Designing a minibinder against PhoB

The target is the phosphate regulon transcriptional regulatory protein PhoB, a bacterial response regulator.

Target sequence: MTKPFDNAELLARIEARLRAHPTSPPAPREPLVVHDLTIDWRAAEVRKHGRAVDLSPREFHLLRYFVDHRGATLSRSELLQHVWGYGAGVSTRTVDVHVAWLRRKLEDDPRLPRLITTVHGMGYRFEADGET

Starting binder, 93 residues: QDFDDEVDDMIGLALEAAKEYLDEQAEEGASDEELLESAREFFAAMAEAILEMAETPEQARRLIRRLRRKFRKYFRSSEFDRRYAEQLIRALQ

Predicted structure:
């Protein structure tokens, strides 16, 4: 059985995904305050409770997409297409990994998320203010 | 705390997310082969994300080695089906 974790195979899979590099949507002009986050889209800076949070470029693009569509349930397929630029039929768990990492950085408790919630069987949602 | 400790925390949370997904798929009737493929996809995704964070090839190799080790240890000690866990551990060697 060929190991899916061979370095050469892993690198080839990574290179194929990077070739589909996503294009960023136009950045909003003003900093945004949502929940306890302050997001400066032009500076690519995020603060939680006033303290800087260091996001990778991919984490920042994912957060931007979530916030731009807050309140909507976003499927893994939609996130792959729009944040990663992957075509239909690409199978990867990168969305789930990056959501877990965003939760670590942005949630008060990553295991009891209140900003980025799982909609079981459907995907993820960034909660709009006051959603009841 | 240094960079390696931060990456260890991130790997841990990603492994918990992987376990939750795999447990849900198993409860919904996913086959051992489907669960193994999903676990491989989680490993590949974590490796890709680590490579995006690494600043040097040496750091990347070190972090991927840590990922492989933590992945194998986590699934060896989990409550997953014994057959499934052993297949995954073998694939990671």
């Amino acid at each position: 059985m060929t190991k899916p974790f061979d370095n050469a195979e892993l690198l080839a899979r990574i290179e194929a995904r990077l070739r589909a590099h996503p294009t960023s949507p136009p950045a909003p002009r003003e900093p945004l305050v949502v929940h306890d986050l302050t997001i400066d889209w032009r500076a690519a800076e995020v603060r939680k409770h006033g303290r800087a949070v260091d996001l990778s470029p991919r984490e920042f693009h994912l957060l931007r997409y979530f916030v731009d569509h807050r309140g909507a349930t976003l499927s893994r397929s939609e996130l792959l297409q729009h944040v990663w630029g992957y075509g239909a039929g690409v199978s990867t768990r990168t969305v789930d990994v990056h959501v877990a990492w965003l939760r670590r950085k942005l949630e008060d408790d990553p295991r009891l998320p209140r900003l980025i919630t799982t909609v079981h069987g459907m995907g993820y949602r960034f909660e709009a203010d006051g959603e009841t | 705390q240094d960079f390696d400790d931060e990456v260890d925390d991130m790997i841990g949370l990603a492994l918990e997310a992987a376990k939750e997904y795999l447990d849900e798929q198993a409860e919904e009737g996913a086959s051992d082969e489907e669960l193994l493929e999903s676990a491989r996809e989680f490993f590949a995704a974590m490796a890709e994300a680590i490579l995006e964070m690494a600043e040097t090839p040496e750091q990347a190799r070190r972090l991927i080695r840590r990922l492989r080790r933590k992945f194998r240890k986590y699934f060896r000690s989990s409550e997953f089906d014994r057959r499934y866990a052993e297949q995954l551990i073998r694939a990671l060697q």

The site centres on the target's helical stretch from Thr94 to Arg104, flanked by Arg58, Glu59 and the loop residues Tyr86, Ser91 and Arg93. Every structure and outcome here is a computational prediction, assessed at the binding interface rather than measured. Each round makes two substitutions in the parent, the best binder so far, and is compared with it. Neither substitution is tested alone, so explanations are inferences.

1. Q: What do p.Leu13Ile in helix 1 and p.Glu34Gln in helix 2 do? A: Predicted binding is improved, and this becomes the parent. Leu13 lies against the target's Arg104, Pro110 and Arg111, whereas Ile13 meets Ala100 and Arg104. Position 34 has no steady contact either way, so isoleucine's branched shape is the likelier cause.

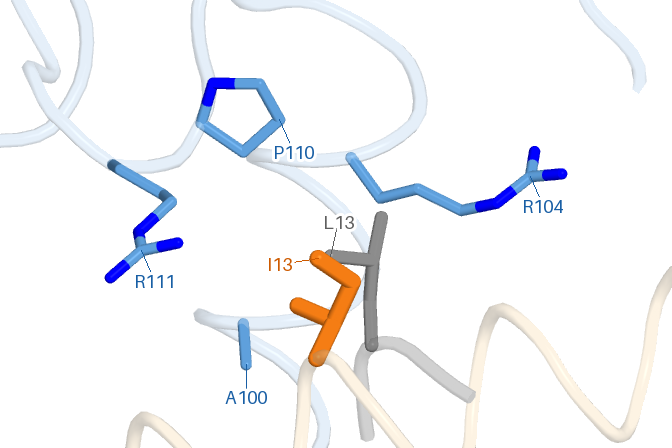
The p.Leu13Ile substitution by target Ala100, Arg104, Pro110 and Arg111, with the old side chain gray, the new one orange and target residues blue. Dashes in these pictures mark polar contacts in a single prediction; the description keeps to bonds found in a majority of the models.

2. Q: How do p.Glu24Arg and p.Phe42His fare? A: The variant is predicted to bind more weakly. Phe42 covers the target's Arg93, Asp96 and Val97; the smaller, more polar histidine reaches only Arg93. Arg24 keeps glutamate's hydrogen bond to target His120 but loses the one to the Gly121 backbone.

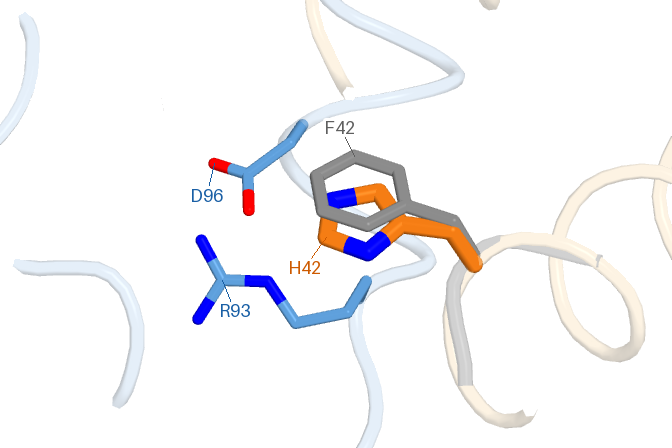
The p.Phe42His substitution beside target Arg93 and Asp96.

3. Q: What about p.Ala45Asp, with p.Glu55Tyr in a loop? A: Binding is far less likely, by the model, which finds no reliable placement. Ala45 nestles against the target's Arg93 and Thr94, where a larger, charged group may not fit. Glu55 has no steady contact to lose.

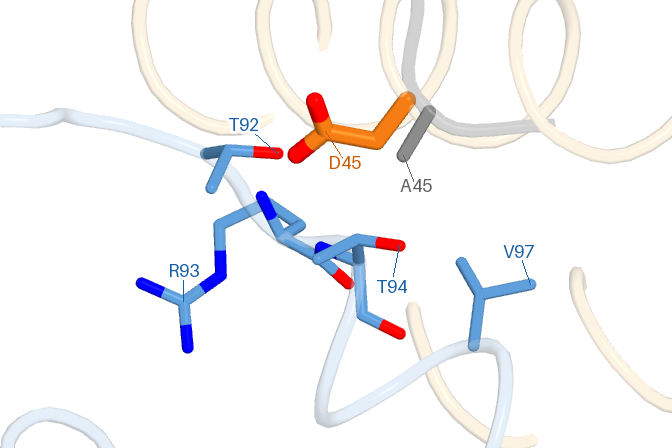
The p.Ala45Asp variant overlaid on the parent's pose, near target Arg93 and Thr94.

4. Q: What follows from p.Ile13Met and p.Phe42Tyr? A: Predicted binding is reduced. The binder shifts, and Met13 trades the target's Ala100 for Pro110 while keeping Arg104. Tyr42 retains all of phenylalanine's partners, so the contacts point more to position 13, though the added hydroxyl may also cost something.

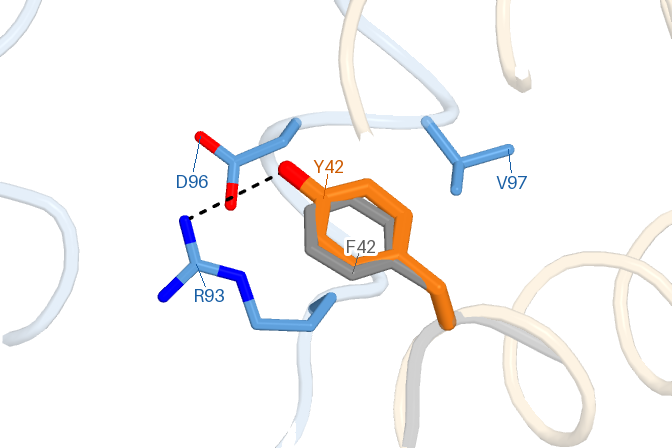
The p.Phe42Tyr substitution with target Arg93, Asp96 and Val97.

5. Q: Where do p.Met10Leu and p.Phe42Asp lead? A: To weaker predicted binding. Leu10 preserves methionine's contacts with target Trp101 and adds Lys105. Asp42 forms a salt bridge with target Arg93 but gives up Asp96 and Val97. The binder moves, and Tyr21 and Glu41 lose their hydrogen bonds to the target's Arg93 and Ser91. One charge pair apparently cannot repay these losses.

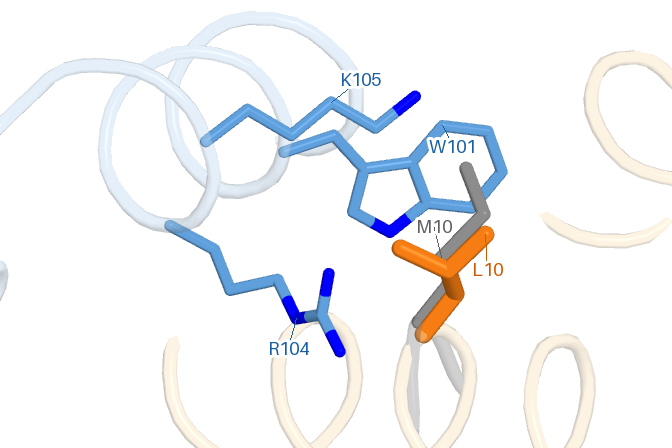
The p.Met10Leu substitution near target Trp101, Arg104 and Lys105.

6. Q: How does the binder take p.Ala14Gly and p.Met53Glu? A: It is predicted to bind more tightly, and both substitutions are kept. Ala14 grazes the target's Val97, Ala100 and Trp101, and Gly14 only Trp101. Position 53 moves from brushing target Trp101 to brushing Ser56 and Pro57. The binder's Glu48 gains a hydrogen bond to target Tyr86. Glycine may let helix 1 settle closer, but these faint contacts leave the cause uncertain.

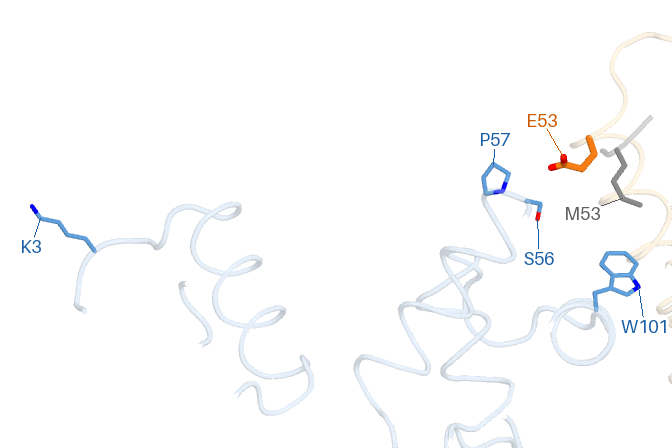
The p.Met53Glu substitution near target Ser56, Pro57 and Trp101.

7. Q: What happens with p.Ile13Leu and p.Ala45Tyr? A: Predicted binding is greatly reduced, with no dependable pose. Ile13 in this parent touches the target's Ala100, Trp101 and Arg104, but leucine is tolerated in the starting design. Suspicion falls on Tyr45, probably too bulky for alanine's place against target Arg93 and Thr94.

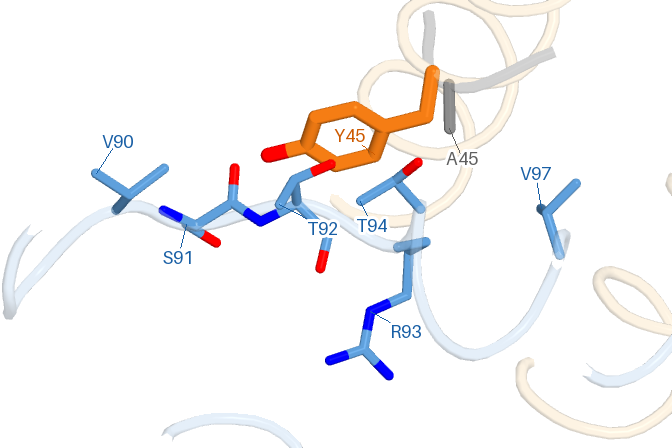
The p.Ala45Tyr variant overlaid on the parent's pose, near target Arg93, Thr94 and Val97.

8. Q: And p.Ile13Gln with p.Glu53Arg? A: This design is much less likely to bind, by the model. In a shifted pose, polar Gln13 keeps target Arg104 but leaves Ala100 and Trp101. Arg53 brings a positive charge close to the target's Lys105. Lost packing and repulsion could both contribute.

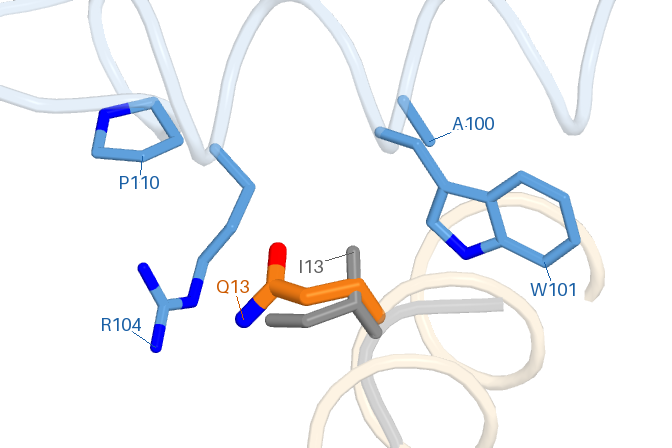
The p.Ile13Gln substitution with target Ala100, Trp101 and Arg104.

9. Q: What comes of p.Glu6Arg and p.Phe42Leu? A: The pair is predicted to bind far more weakly. Reversing the charge at position 6 removes a salt bridge with target Lys105. Leu42, though hydrophobic, reaches only target Arg93, suggesting that the ring's breadth matters. The binder also shifts, and its Glu41 leaves target Ser91.

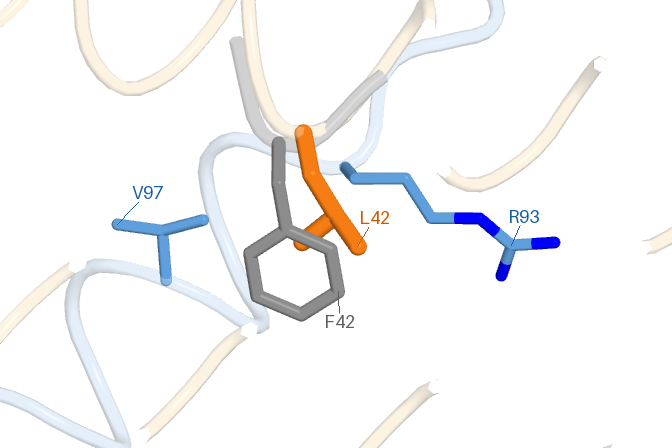
The p.Phe42Leu substitution beside target Arg93 and Val97.

10. Q: What is the effect of p.Glu6Asp and p.Met46Gln? A: Predicted binding is reduced. The pose changes, and the shorter Asp6 loses the bridge to target Lys105 despite keeping the charge. Gln46 still lies on the target's Val97 and Trp101, but an amide probably suits that nonpolar surface less well than methionine.

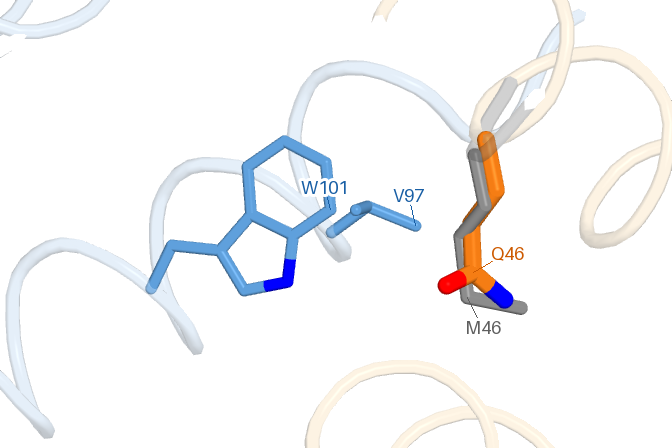
The p.Met46Gln substitution against target Val97 and Trp101.

11. Q: How do p.Glu41Ser and p.Glu52Tyr turn out? A: The model makes binding far less likely. Ser41 still touches target Arg93 but lacks glutamate's hydrogen bond to Ser91. Tyr52 exchanges a salt bridge with target Arg58 for packing against Pro57. As the binder shifts, Glu48 also loses target Tyr86, so three polar links go together.

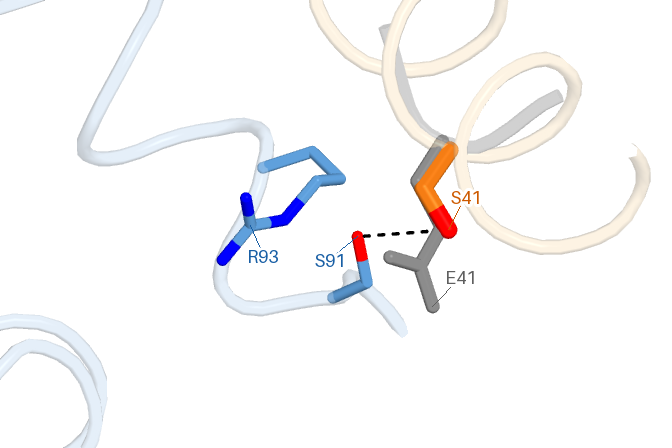
The p.Glu41Ser substitution near target Ser91 and Arg93.

12. Q: What do we get from p.Ile13Val and p.Ala49Trp? A: Predicted binding is about unchanged, and the parent stays. Valine, branched like isoleucine, keeps the target's Ala100, Trp101 and Arg104. Trp49 rests on target Trp101 as alanine does. A shift in pose seems to accommodate the bulk, though opposing effects could be cancelling.

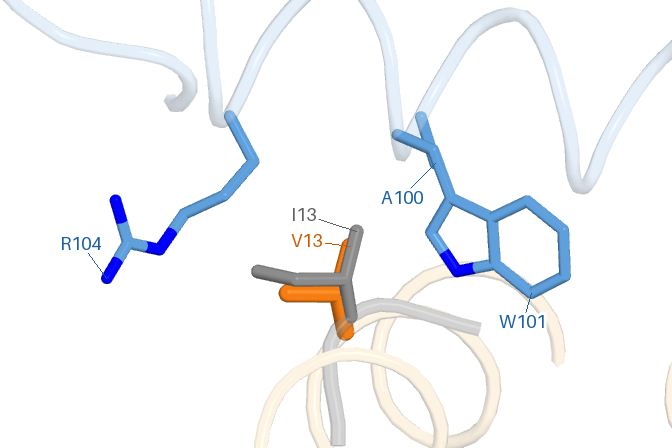
The p.Ile13Val substitution with target Ala100, Trp101 and Arg104.

13. Q: What about p.Met10Ile and p.Gly14Leu? A: Much weaker binding is predicted. Leu14 now presses on the target's Val97, Ala100 and Trp101, but Ile13 loses the latter two and Phe42 loses Val97. Ile10 lacks methionine's backbone hydrogen bond to target Trp101. The new bulk seems to displace better contacts than it makes.

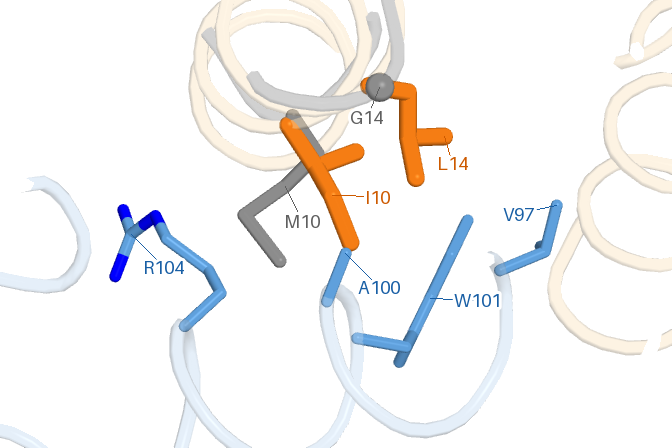
The p.Met10Ile and p.Gly14Leu substitutions by target Val97, Ala100, Trp101 and Arg104.

14. Q: How do p.Glu52Trp and p.Glu53Ser compare with the parent? A: Predicted binding drops sharply. Trp52 lies against target Arg58 without glutamate's salt bridge, and Ser53 has no steady partner. The shifted binder picks up contacts with the target's Ile14, Arg17 and Trp101 but loses Glu41's hydrogen bond to target Ser91, apparently a poor exchange.

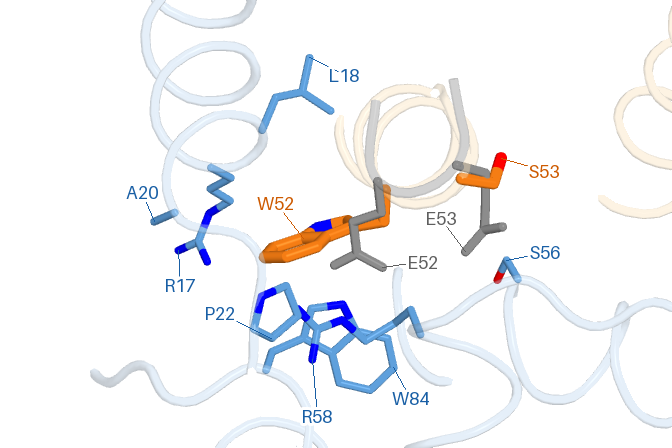
The p.Glu52Trp and p.Glu53Ser substitutions, with target Arg17, Ser56 and Arg58.

15. Q: What do p.Ile13Met and p.Gly14Ile bring? A: The design is predicted to bind much more weakly. Ile14 meets target Val97, while Met13 abandons the target's Ala100, Trp101 and Arg104 for Pro110. Met10 loses its hydrogen bond to target Trp101, and Phe42 loses target Asp96 and Val97. As in round 13, bulk at position 14 may wedge the binder out of place.

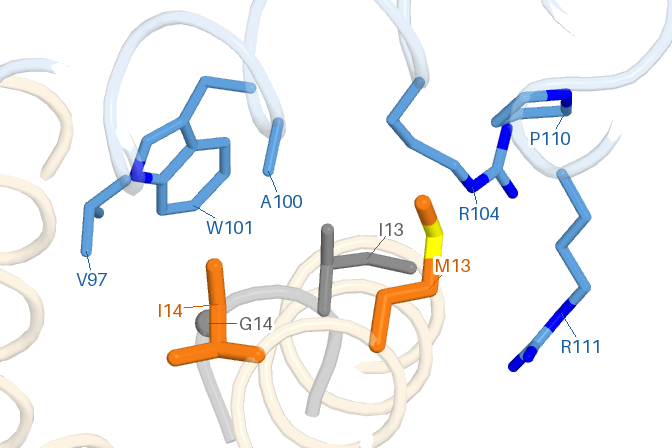
The p.Ile13Met and p.Gly14Ile substitutions near target Val97, Trp101 and Pro110.

16. Q: What happens with p.Phe42Met and p.Ala49Leu? A: Binding becomes far less likely, by the model. Met42 keeps only target Arg93. Leu49 adds the target's Val97 and His98 to Trp101, yet in the altered pose Ile13 loses target Trp101 and Glu48 loses target Tyr86. Since tryptophan is tolerated at position 49 in round 12, size alone is an unlikely explanation; the missing ring at 42 is a plausible one.

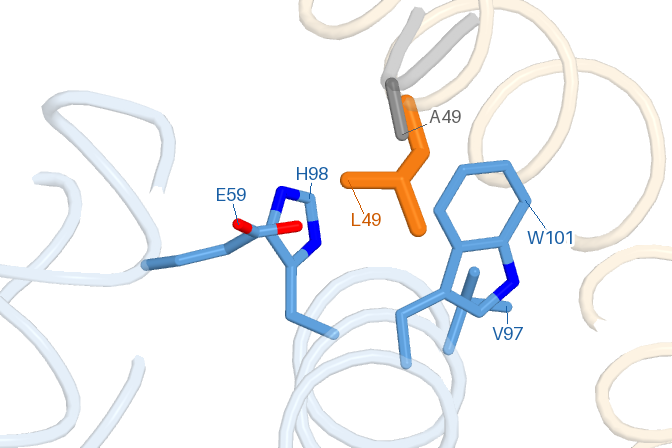
The p.Ala49Leu substitution with target Val97, His98 and Trp101.

17. Q: How do p.Met10Arg and the loop substitution p.Glu79Arg fare? A: The variant is predicted to bind more tightly and becomes the parent. In an adjusted pose, Arg10 keeps methionine's packing and backbone hydrogen bond with target Trp101, leaves Lys105 and gains a salt bridge with Glu59. Its long stem and charged tip seem to serve both purposes. Position 79 has no steady target contact before or after.

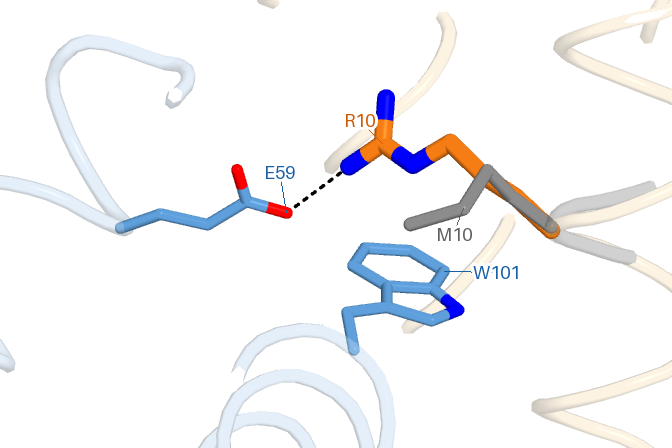
The p.Met10Arg substitution with target Glu59 and Trp101.

18. Q: What follows from p.Asp9Glu and p.Met46Val? A: Predicted binding is reduced. Glu9 preserves the salt bridge with target Arg104. Met46 spans the target's Val97 and Trp101, whereas valine only grazes Val97, probably for lack of reach. The binder shifts, Glu41 loses packing against target Ser91 and Arg93, and Glu48 loses target Tyr86.

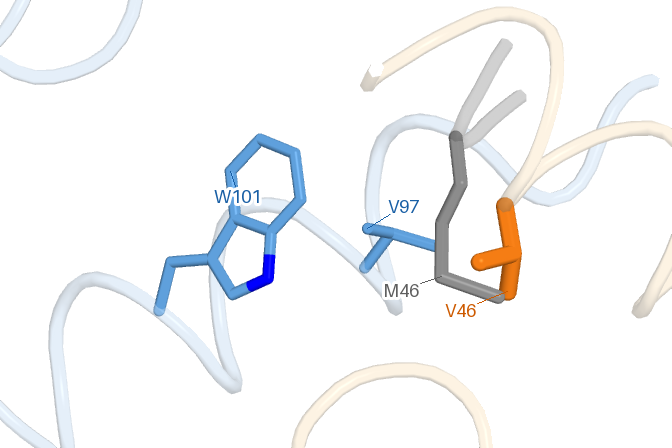
The p.Met46Val substitution beside target Val97 and Trp101.

The best design overall comes from round 17 and carries p.Met10Arg, p.Leu13Ile, p.Ala14Gly, p.Glu34Gln, p.Met53Glu and p.Glu79Arg. Its predicted binding is greatly improved over the start, and its modelled interface is confident.

Final sequence: QDFDDEVDDRIGIGLEAAKEYLDEQAEEGASDEQLLESAREFFAAMAEAILEEAETPEQARRLIRRLRRKFRKYFRSSRFDRRYAEQLIRALQ

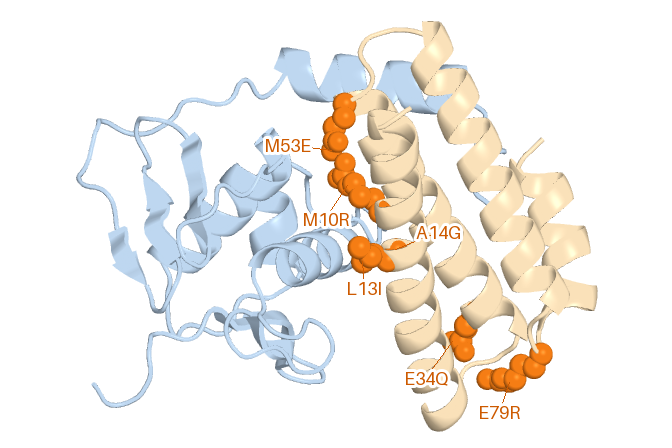
The final complex, with the target pale blue, the binder pale orange and side chains that differ from the start as orange spheres.

What, then, does PhoB want? The predictions favor nonpolar cover for the target's Val97, Ala100 and Trp101, supplied by the binder's branched Ile13 (or perhaps valine), broad Phe42 and long Met46. They favor very small residues at binder positions 14 and 45, while alanine suffices at 49.

Around this core, they favor polar partners. The binder's Arg10 pairs with target Glu59 while lying on Trp101, Asp9 pairs with target Arg104, and Glu52 with target Arg58. The binder's Tyr21, Glu41 and Glu48 hydrogen-bond to the target's Arg93, Ser91 and Tyr86, respectively.

Going by these paired substitutions, the predictions disfavor bulk at binder positions 14 and 45, replacing Phe42, polar residues at 13 or 46, shortening Glu41 or Met46, aromatics in place of Glu52, and a positive charge at 53 near the target's Lys105.